Minibinder variants against Tlet_1492

The target is the Tyr recombinase domain of tyrosine recombinase Tlet_1492 from Pseudothermotoga lettingae.

Target sequence: RIPDFLLPSEIQKLLEFSMKNQRDYLMLSLLYFCGLRVSELCNLRVEDLSFSPAFVKITMGKGKKDRIVPLTSKLAEKLENYITSCGKSPEDYLFGSQIKIHPSTVFRIVRKYTMMCGIKKRIHPHTLRHTFATHLLQKGVNIRVVQDLLGHSNLSTTSVYLHVVDQEKFDAIN

Starting binder sequence: QNYNLSEKEQKFMGIFIKDSSDAPEDISYDDASKRYLKFRQTQLSLKKLEHSDYGGSQQDLDDSEAKLKRMMRKQ

Backbone model:
């Protein structure tokens, strides 16, 4: 069974409603455009971002290589503007102050905008990550690329998306 | 080979690799090229998630939505 995901119109609306709050918009954008886990989002420091070339470096667990997720130029620009407007230093958390934000804050923000948009589905931060993967696969992105972007160390973790690939093959024939 | 990265792009990917992991200190230009190409291909793939902001039509969004709705009904 495929995990719940948002339709393109739903994610677009979610992001639009968050645009008035620069921090909330960027948190939602990183979950969706980079497929981050909540813990990865909370742990991000300014120094984990690069703007030329544009990417975010995600620290993996012990014994695993860090992964690099490219940023689109639009998201990179908005991230850079946020960092500058907040006067943050490289060692600061991207979100938070002296301490990182708590994961419950991320859950609350996702719920806030889900309710504002009138989305009836129960949406969690991992739903945005599932939406990221599902949308990339629907757009024809190779499942191995999606696996790498998600930070899955083995195929079995990514296998939940296999039926998305099969549906895409069916639609290409028709 | 019909495609070669510039010397700057290759050197830049070498720096990128050092910053991101325990990658070897010295890599060949061929290895740097492959890593840079993978990075760029991935970046272009992520751009596909930007539906309305790049001059994409409402029709493209509607087509994607129809396909995804069909997939949702089959679960």
């Amino acid at each position: 069974r495929i995990p719940d995901f948002l339709l393109p119109s739903e994610i677009q609306k979610l992001l639009e409603f968050s645009m008035k709050n620069q921090r909330d918009y960027l948190m939602l954008s990183l979950l969706y455009f980079c497929g981050l886990r909540v813990s990865e989002l909370c742990n991000l420091r300014v120094e984990d971002l690069s703007f030329s070339p544009a990417f975010v470096k995600i620290t993996m667990g012990k014994g695993k290589k860090d992964r690099i997720v490219p940023l689109t130029s639009k998201l990179a620009e908005k991230l850079e503007n946020y960092i500058t407007s907040c006067g943050k230093s490289p060692e600061d958390y991207l979100f938070g102050s002296q301490i990182k934000i708590h994961p419950s804050t991320v859950f609350r923000i996702v719920r806030k905008y889900t309710m504002m948009c009138g989305i009836k589905k129960r949406i969690h931060p991992h739903t945005l990550r599932h939406t990221f993967a599902t949308h990339l696969l629907q757009k024809g992105v190779n499942i191995r690329v999606v696996q790498d972007l998600l930070g899955h160390s083995n195929l079995s973790t990514t296998s939940v998306y296999l039926h998305v690939v099969d549906q895409e093959k069916f639609d290409a024939i028709n | 080979q019909n495609y070669n990265l510039s010397e700057k792009e290759q050197k830049f990917m070498g720096i990128f690799i050092k910053d991101s992991s325990d990658a070897p200190e010295d890599i060949s230009y061929d290895d740097a090229s492959k890593r840079y190409l993978k990075f760029r291909q991935t970046q272009l793939s992520l751009k596909k998630l930007e539906h309305s902001d790049y001059g994409g039509s409402q029709q493209d969004l509607d087509d994607s939505e129809a396909k995804l709705k069909r997939m949702m009904r089959k679960q």

All structures and binding outcomes here are computed predictions, not measurements.

Variant 1. In the starting binder, Phe12 on helix 1 rests on target Pro53, and Leu68 on helix 3 meets target Phe5, Pro8 and Gln138. F12W/L68Y — predicted call: better. Trp12 covers target Ser52 as well as Pro53, while Tyr68 meets target Leu7, Pro8, Thr134, His135 and Gln138. The larger side chains probably bury more surface, though neither can be credited alone. This variant becomes the incumbent, the best design so far and the base for further replacements.

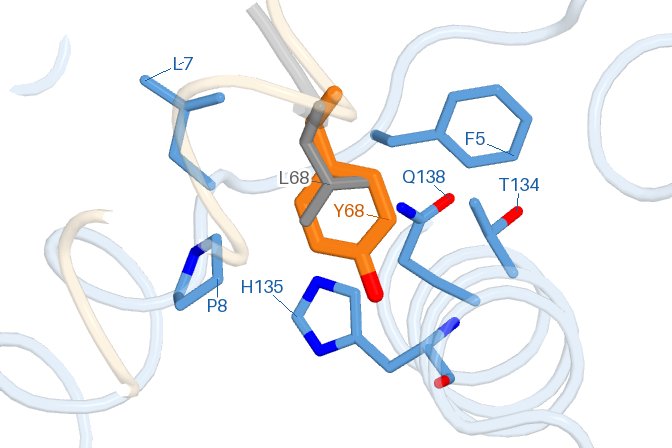
L68Y, old side chain gray and new orange, with target Phe5, Leu7, Pro8, Thr134, His135 and Gln138 in blue. Only one of the repeated predictions is pictured each time, with dashes for its possible hydrogen bonds; the text follows the consensus of the predictions, so the two can differ.

Variant 2. Binder Glu65 touches target Leu7, Pro8 and Ser9, hydrogen bonding to the serine. When E65I is introduced into the incumbent, predicted binding holds steady. The binder shifts, and Ile65 lies against target Phe5. New nonpolar contact may offset the lost hydrogen bonds. Glu65 stays.

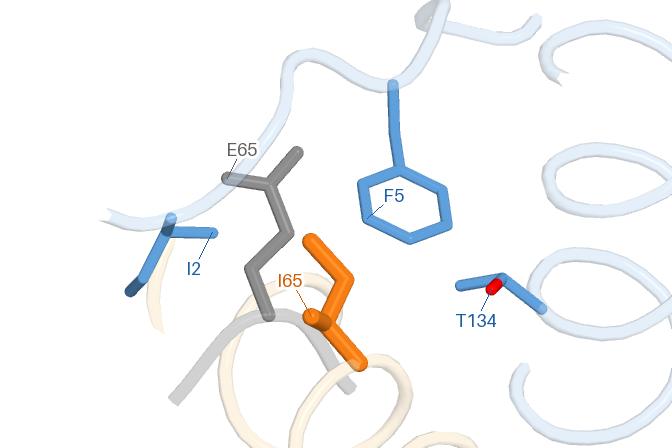
E65I near target Ile2, Phe5 and Thr134, with the old binder overlaid on the new pose.

Variant 3. Binder Asp19, on helix 1, lies against target Phe55. One would expect the D19N variant to bind more tightly than the incumbent. Asn19 keeps that contact as the binder resettles, and binder His51 gains a hydrogen bond to target Tyr32. A neutral amide is probably easier than a carboxylate to shield from water against an aromatic ring. D19N is carried forward.

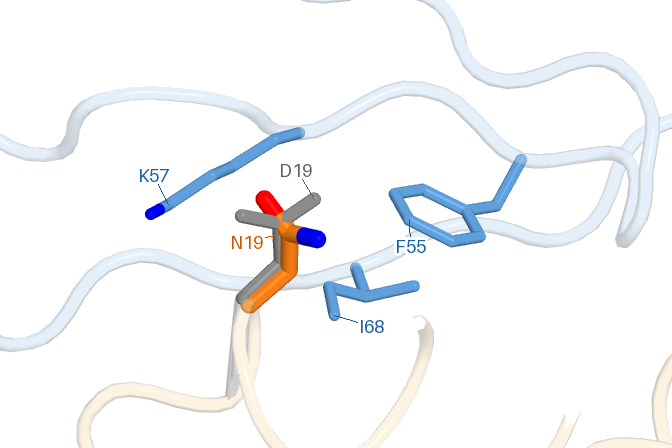
D19N with target Phe55, Lys57 and Ile68.

Variant 4. Binder Trp12 covers target Ser52 and Pro53. Our calculations indicate that W12Y is neutral toward complex formation. Tyr12 reaches the same residues, so either ring seems sufficient for this loop. The incumbent keeps Trp12.

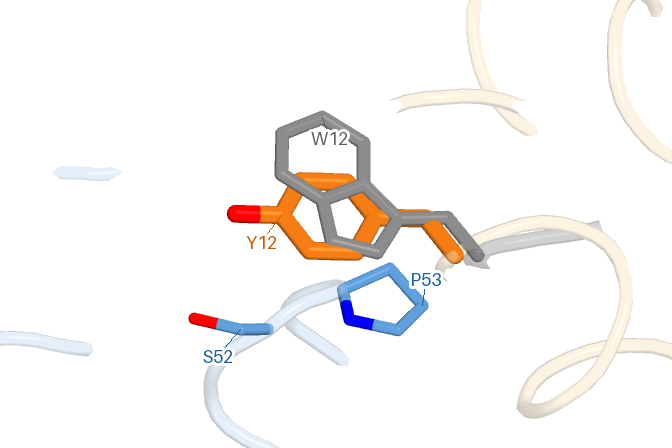
W12Y with target Ser52 and Pro53.

Variant 5. Consider S45M/L49V, on helix 2, where Ser45 grazes target Leu136 and Val141, and Leu49 nestles among target Tyr32, Phe33, Phe132, His135 and Leu136. Relative to the incumbent, predicted affinity is lowered. In a shifted pose, Met45 meets target Val141, while Val49 and binder His51 both lose target Tyr32. Valine may underfill this aromatic pocket, but the methionine could also be responsible. Neither is kept.

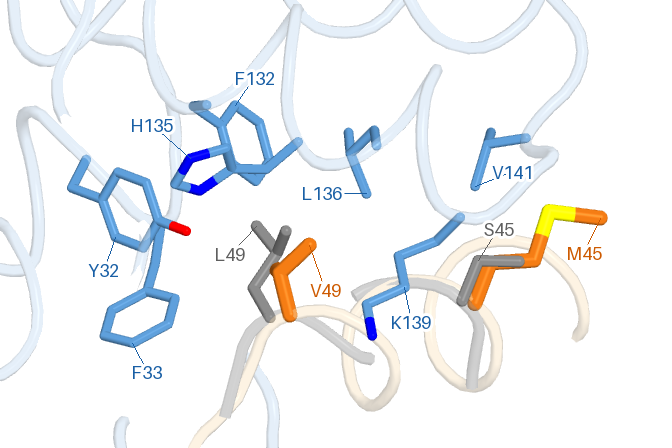
S45M/L49V with target Tyr32, Phe33, Phe132, His135, Leu136 and Val141.

Variant 6. Binder Lys48, on helix 2, leans on target Lys139 and hydrogen bonds to its backbone. Modeling suggests that, upon K48Q, the binder retains its affinity. Gln48 only brushes that lysine, implying that the original contact contributes little. The incumbent stands.

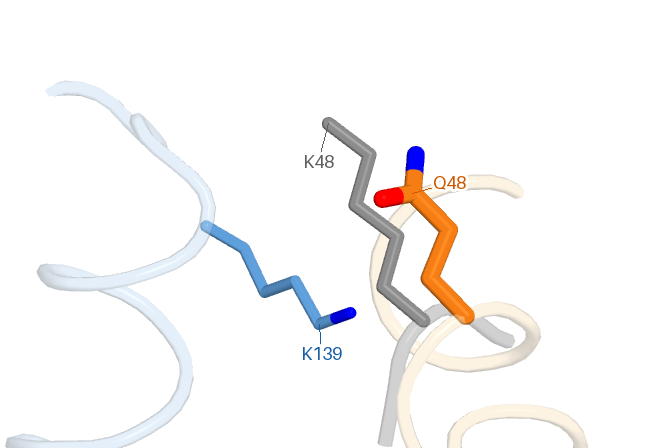
K48Q with target Lys139.

Variant 7. Ser21, in a binder loop, hydrogen bonds to the backbone of target Asp66. S21P — predicted call: no difference. Pro21 rests against the same residue without the bond, apparently an even trade. Ser21 stays.

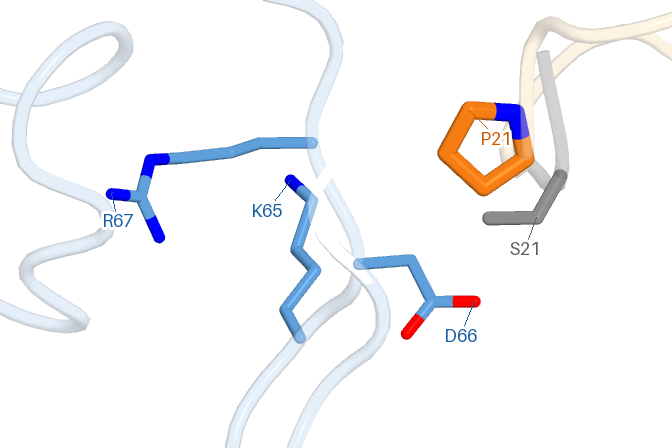
S21P with target Lys65, Asp66 and Arg67.

Variant 8. Binder Ser45 skims target Leu136 and Val141, while its neighbor Leu46 presses on target Pro70, Phe132 and Leu136. When S45W/L46V is introduced into the incumbent, modeled binding holds steady. The binder moves, with Trp45 covering target Val141 and Val145 and Val46 making only glancing contacts. A gain at one position may cancel a loss at the other. Neither replacement is adopted.

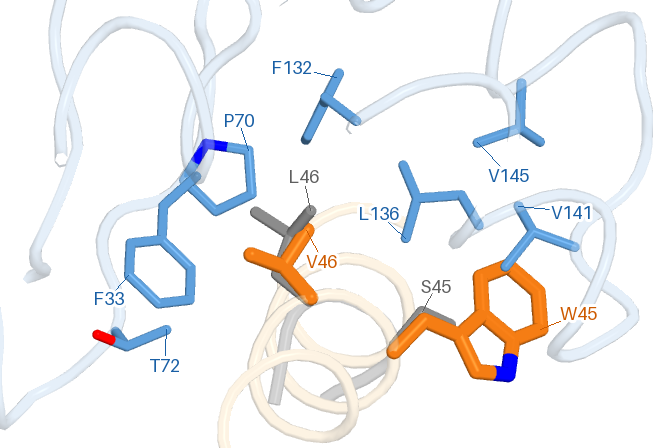
S45W/L46V with target Pro70, Phe132, Leu136, Val141 and Val145.

Variant 9. In the incumbent, Asp53 on helix 2 has no consistent contact with the target. One would expect the D53I variant to bind far more tightly. Ile53 settles among target Pro8, Ile11, Gln12, Tyr32 and Phe33, and binder Tyr54 now reaches target Leu15 and Met19. This largely hydrophobic patch probably welcomes an aliphatic side chain where burying a charge would be costly. D53I joins the incumbent.

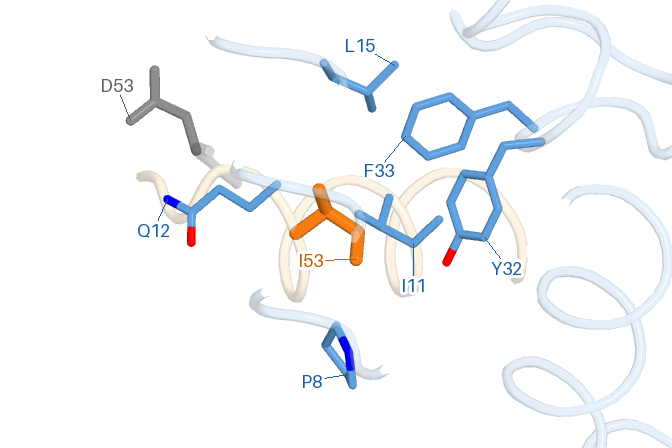
D53I among target Pro8, Ile11, Gln12, Leu15, Tyr32 and Phe33, with the old binder overlaid on the new pose.

Variant 10. Binder Tyr54 touches target Leu15, Met19, Phe33 and Lys74 and hydrogen bonds to target Tyr25. Our calculations indicate that Y54F neither favors nor disfavors complex formation. Phe54 keeps target Leu15, Met19 and Phe33, suggesting that nonpolar contact matters more than the hydroxyl. Tyr54 stays.

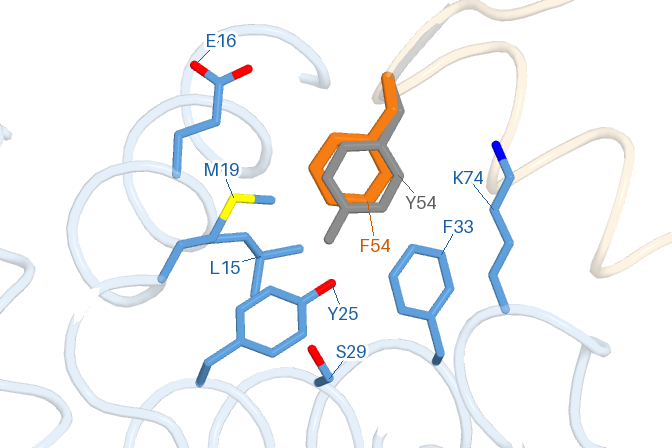
Y54F with target Leu15, Met19, Tyr25, Phe33 and Lys74.

Variant 11. Consider Q43V/I53F, on helix 2. Gln43 touches target Pro70 and hydrogen bonds to the backbone of target Leu71, while Ile53 contacts target Pro8, Ile11, Gln12, Tyr32 and Phe33. Relative to the incumbent, computed affinity is sharply lowered. Val43 keeps the proline contact but loses the hydrogen bond. Phe53 occupies the isoleucine's patch, with a backbone hydrogen bond to target Gln12, while binder Leu49 and Glu50 lose target Phe33. The missing bond at 43, crowding by the ring at 53, or both may unseat the helix. Both replacements are dropped.

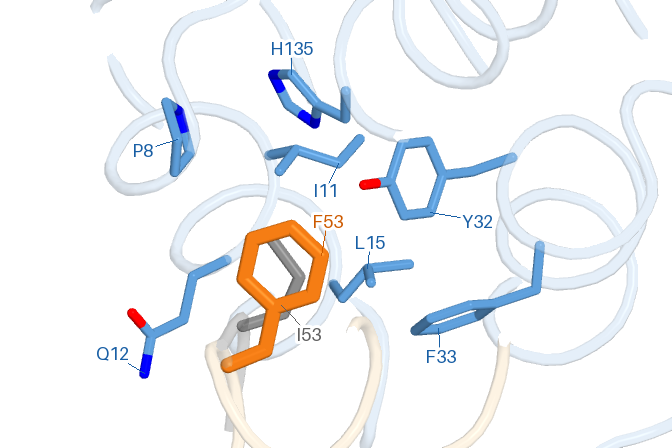
I53F with target Pro8, Ile11, Gln12, Tyr32 and Phe33.

Variant 12. Binder Ile53 sits among target Pro8, Ile11, Gln12, Tyr32 and Phe33. Modeling suggests that, upon I53L, the binder retains its affinity. Leu53 keeps these partners, engaging the glutamine through a backbone hydrogen bond. At this size, hydrophobic character seems to matter more than branching. The incumbent is unchanged.

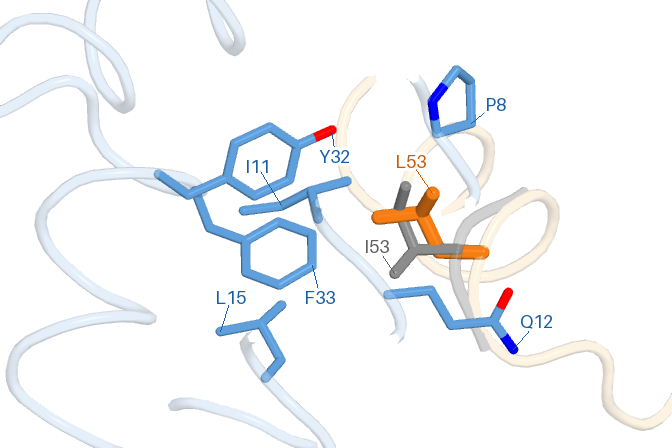
I53L with target Pro8, Ile11, Gln12, Tyr32 and Phe33.

Variant 13. Binder Glu50, on helix 2, lies along target Phe33, Thr72 and Lys74, hydrogen bonding to the threonine. E50H — predicted call: no difference. His50 keeps target Phe33 and Lys74 but loses Thr72, so neither the negative charge nor that bond appears essential. Glu50 stays.

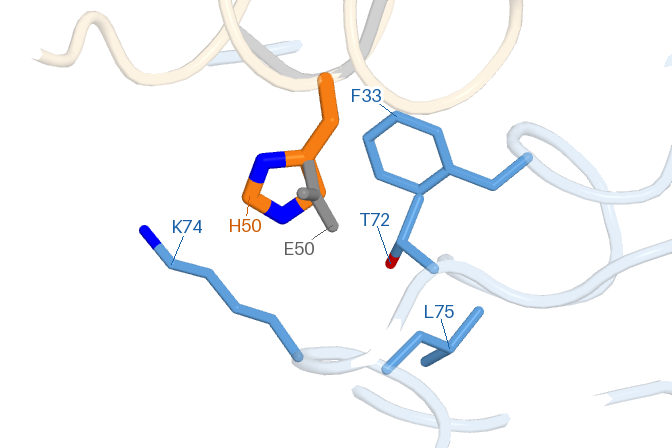
E50H with target Phe33, Thr72, Lys74 and Leu75.

Variant 14. Binder Tyr54 spans target Leu15, Met19, Phe33 and Lys74, with its hydrogen bond to target Tyr25. When Y54L is introduced into the incumbent, predicted binding holds steady. Leu54 retains only target Leu15 and Phe33, which may be enough. A new salt bridge from binder Asp22 to target Lys65 and a backbone hydrogen bond between binder Gly55 and target Lys74 could also compensate. The replacement is not kept.

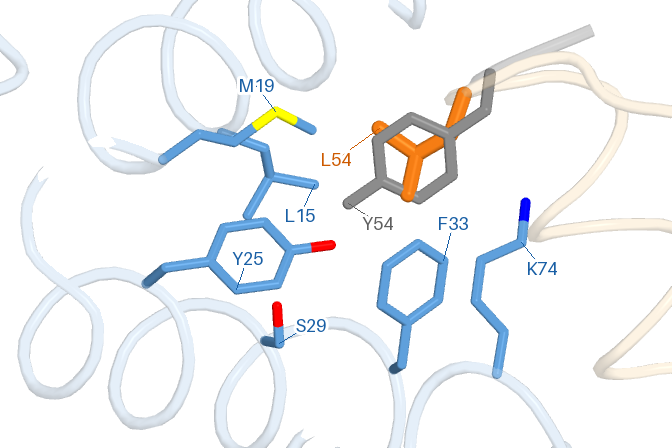
Y54L with target Leu15, Met19, Tyr25, Phe33 and Lys74.

Variant 15. Binder Ser21 now only grazes target Lys65 and Asp66. One would expect the S21Y variant to bind about as tightly as the incumbent. Tyr21 lies against target Lys57 and Asp66, charged residues that probably offer a ring little hydrophobic reward. The incumbent stands.

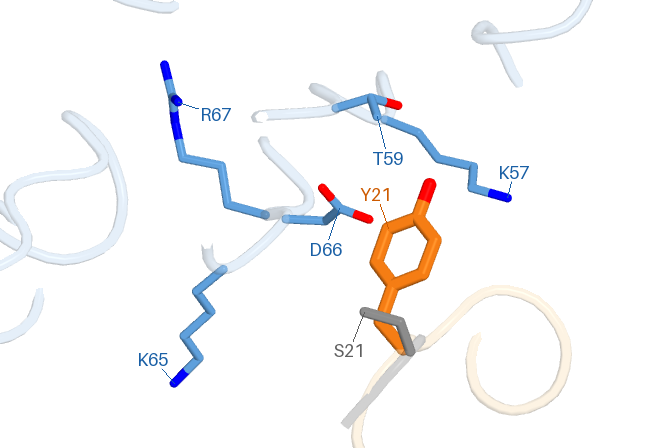
S21Y with target Lys57, Lys65 and Asp66.

Variant 16. Binder Tyr36, on helix 2, makes only marginal contact with target Pro53. Our calculations indicate that Y36Q strongly disfavors complex formation. Gln36 finds no lasting partner on the target, and the binder repositions: its Trp12 and Ile15 leave target Pro53, while its N-terminus meets target Ile2, Phe5 and Leu7. The tyrosine's own target contact does not explain so large a loss. Its ring may instead brace the binder's helices. Tyr36 stays.

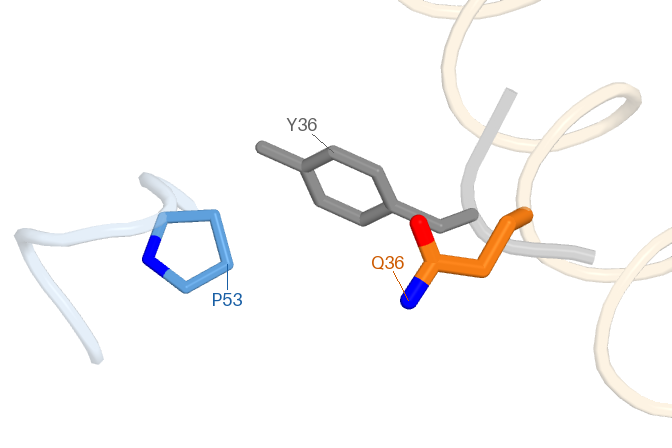
Y36Q with target Pro53.

The best design overall is variant 9, which carries F12W/D19N/D53I/L68Y. It is predicted to bind far better than the start, and its interface is modeled with confidence.

Final binder sequence: QNYNLSEKEQKWMGIFIKNSSDAPEDISYDDASKRYLKFRQTQLSLKKLEHSIYGGSQQDLDDSEAKYKRMMRKQ

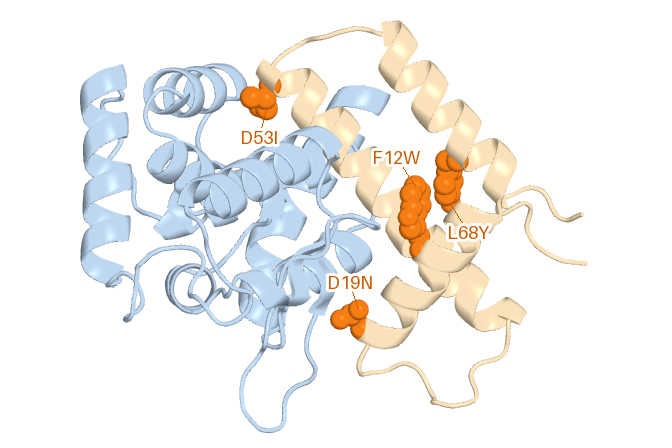
The final complex, target pale blue and binder pale orange, with side chains that differ from the start as orange spheres.

The predictions favor a binder that lays a largely hydrophobic face of helix 2 across this target. Binder Phe39 covers target Pro53, Phe55, Ile68 and Pro70, and binder Thr42, Leu46 and Leu49 extend that strip toward target Phe132 and Phe33. Alongside, binder Lys38 pairs with target Asp148, and binder Gln43 bonds to the backbone of target Leu71. The clearest preference is for isoleucine or leucine over aspartate at binder position 53, beside tyrosine, phenylalanine or leucine at 54.

On helix 1, the predictions favor asparagine over aspartate at 19 and accept tryptophan or tyrosine at 12. Binder positions 21, 48, 50 and 65 tolerate the replacements tried, and Tyr68 lies outside the final interface, leaving its value uncertain. The changes to avoid are Y36Q, despite that position's slight target contact, and the pairs Q43V/I53F and S45M/L49V, in which the predicted loss cannot be assigned to either replacement alone.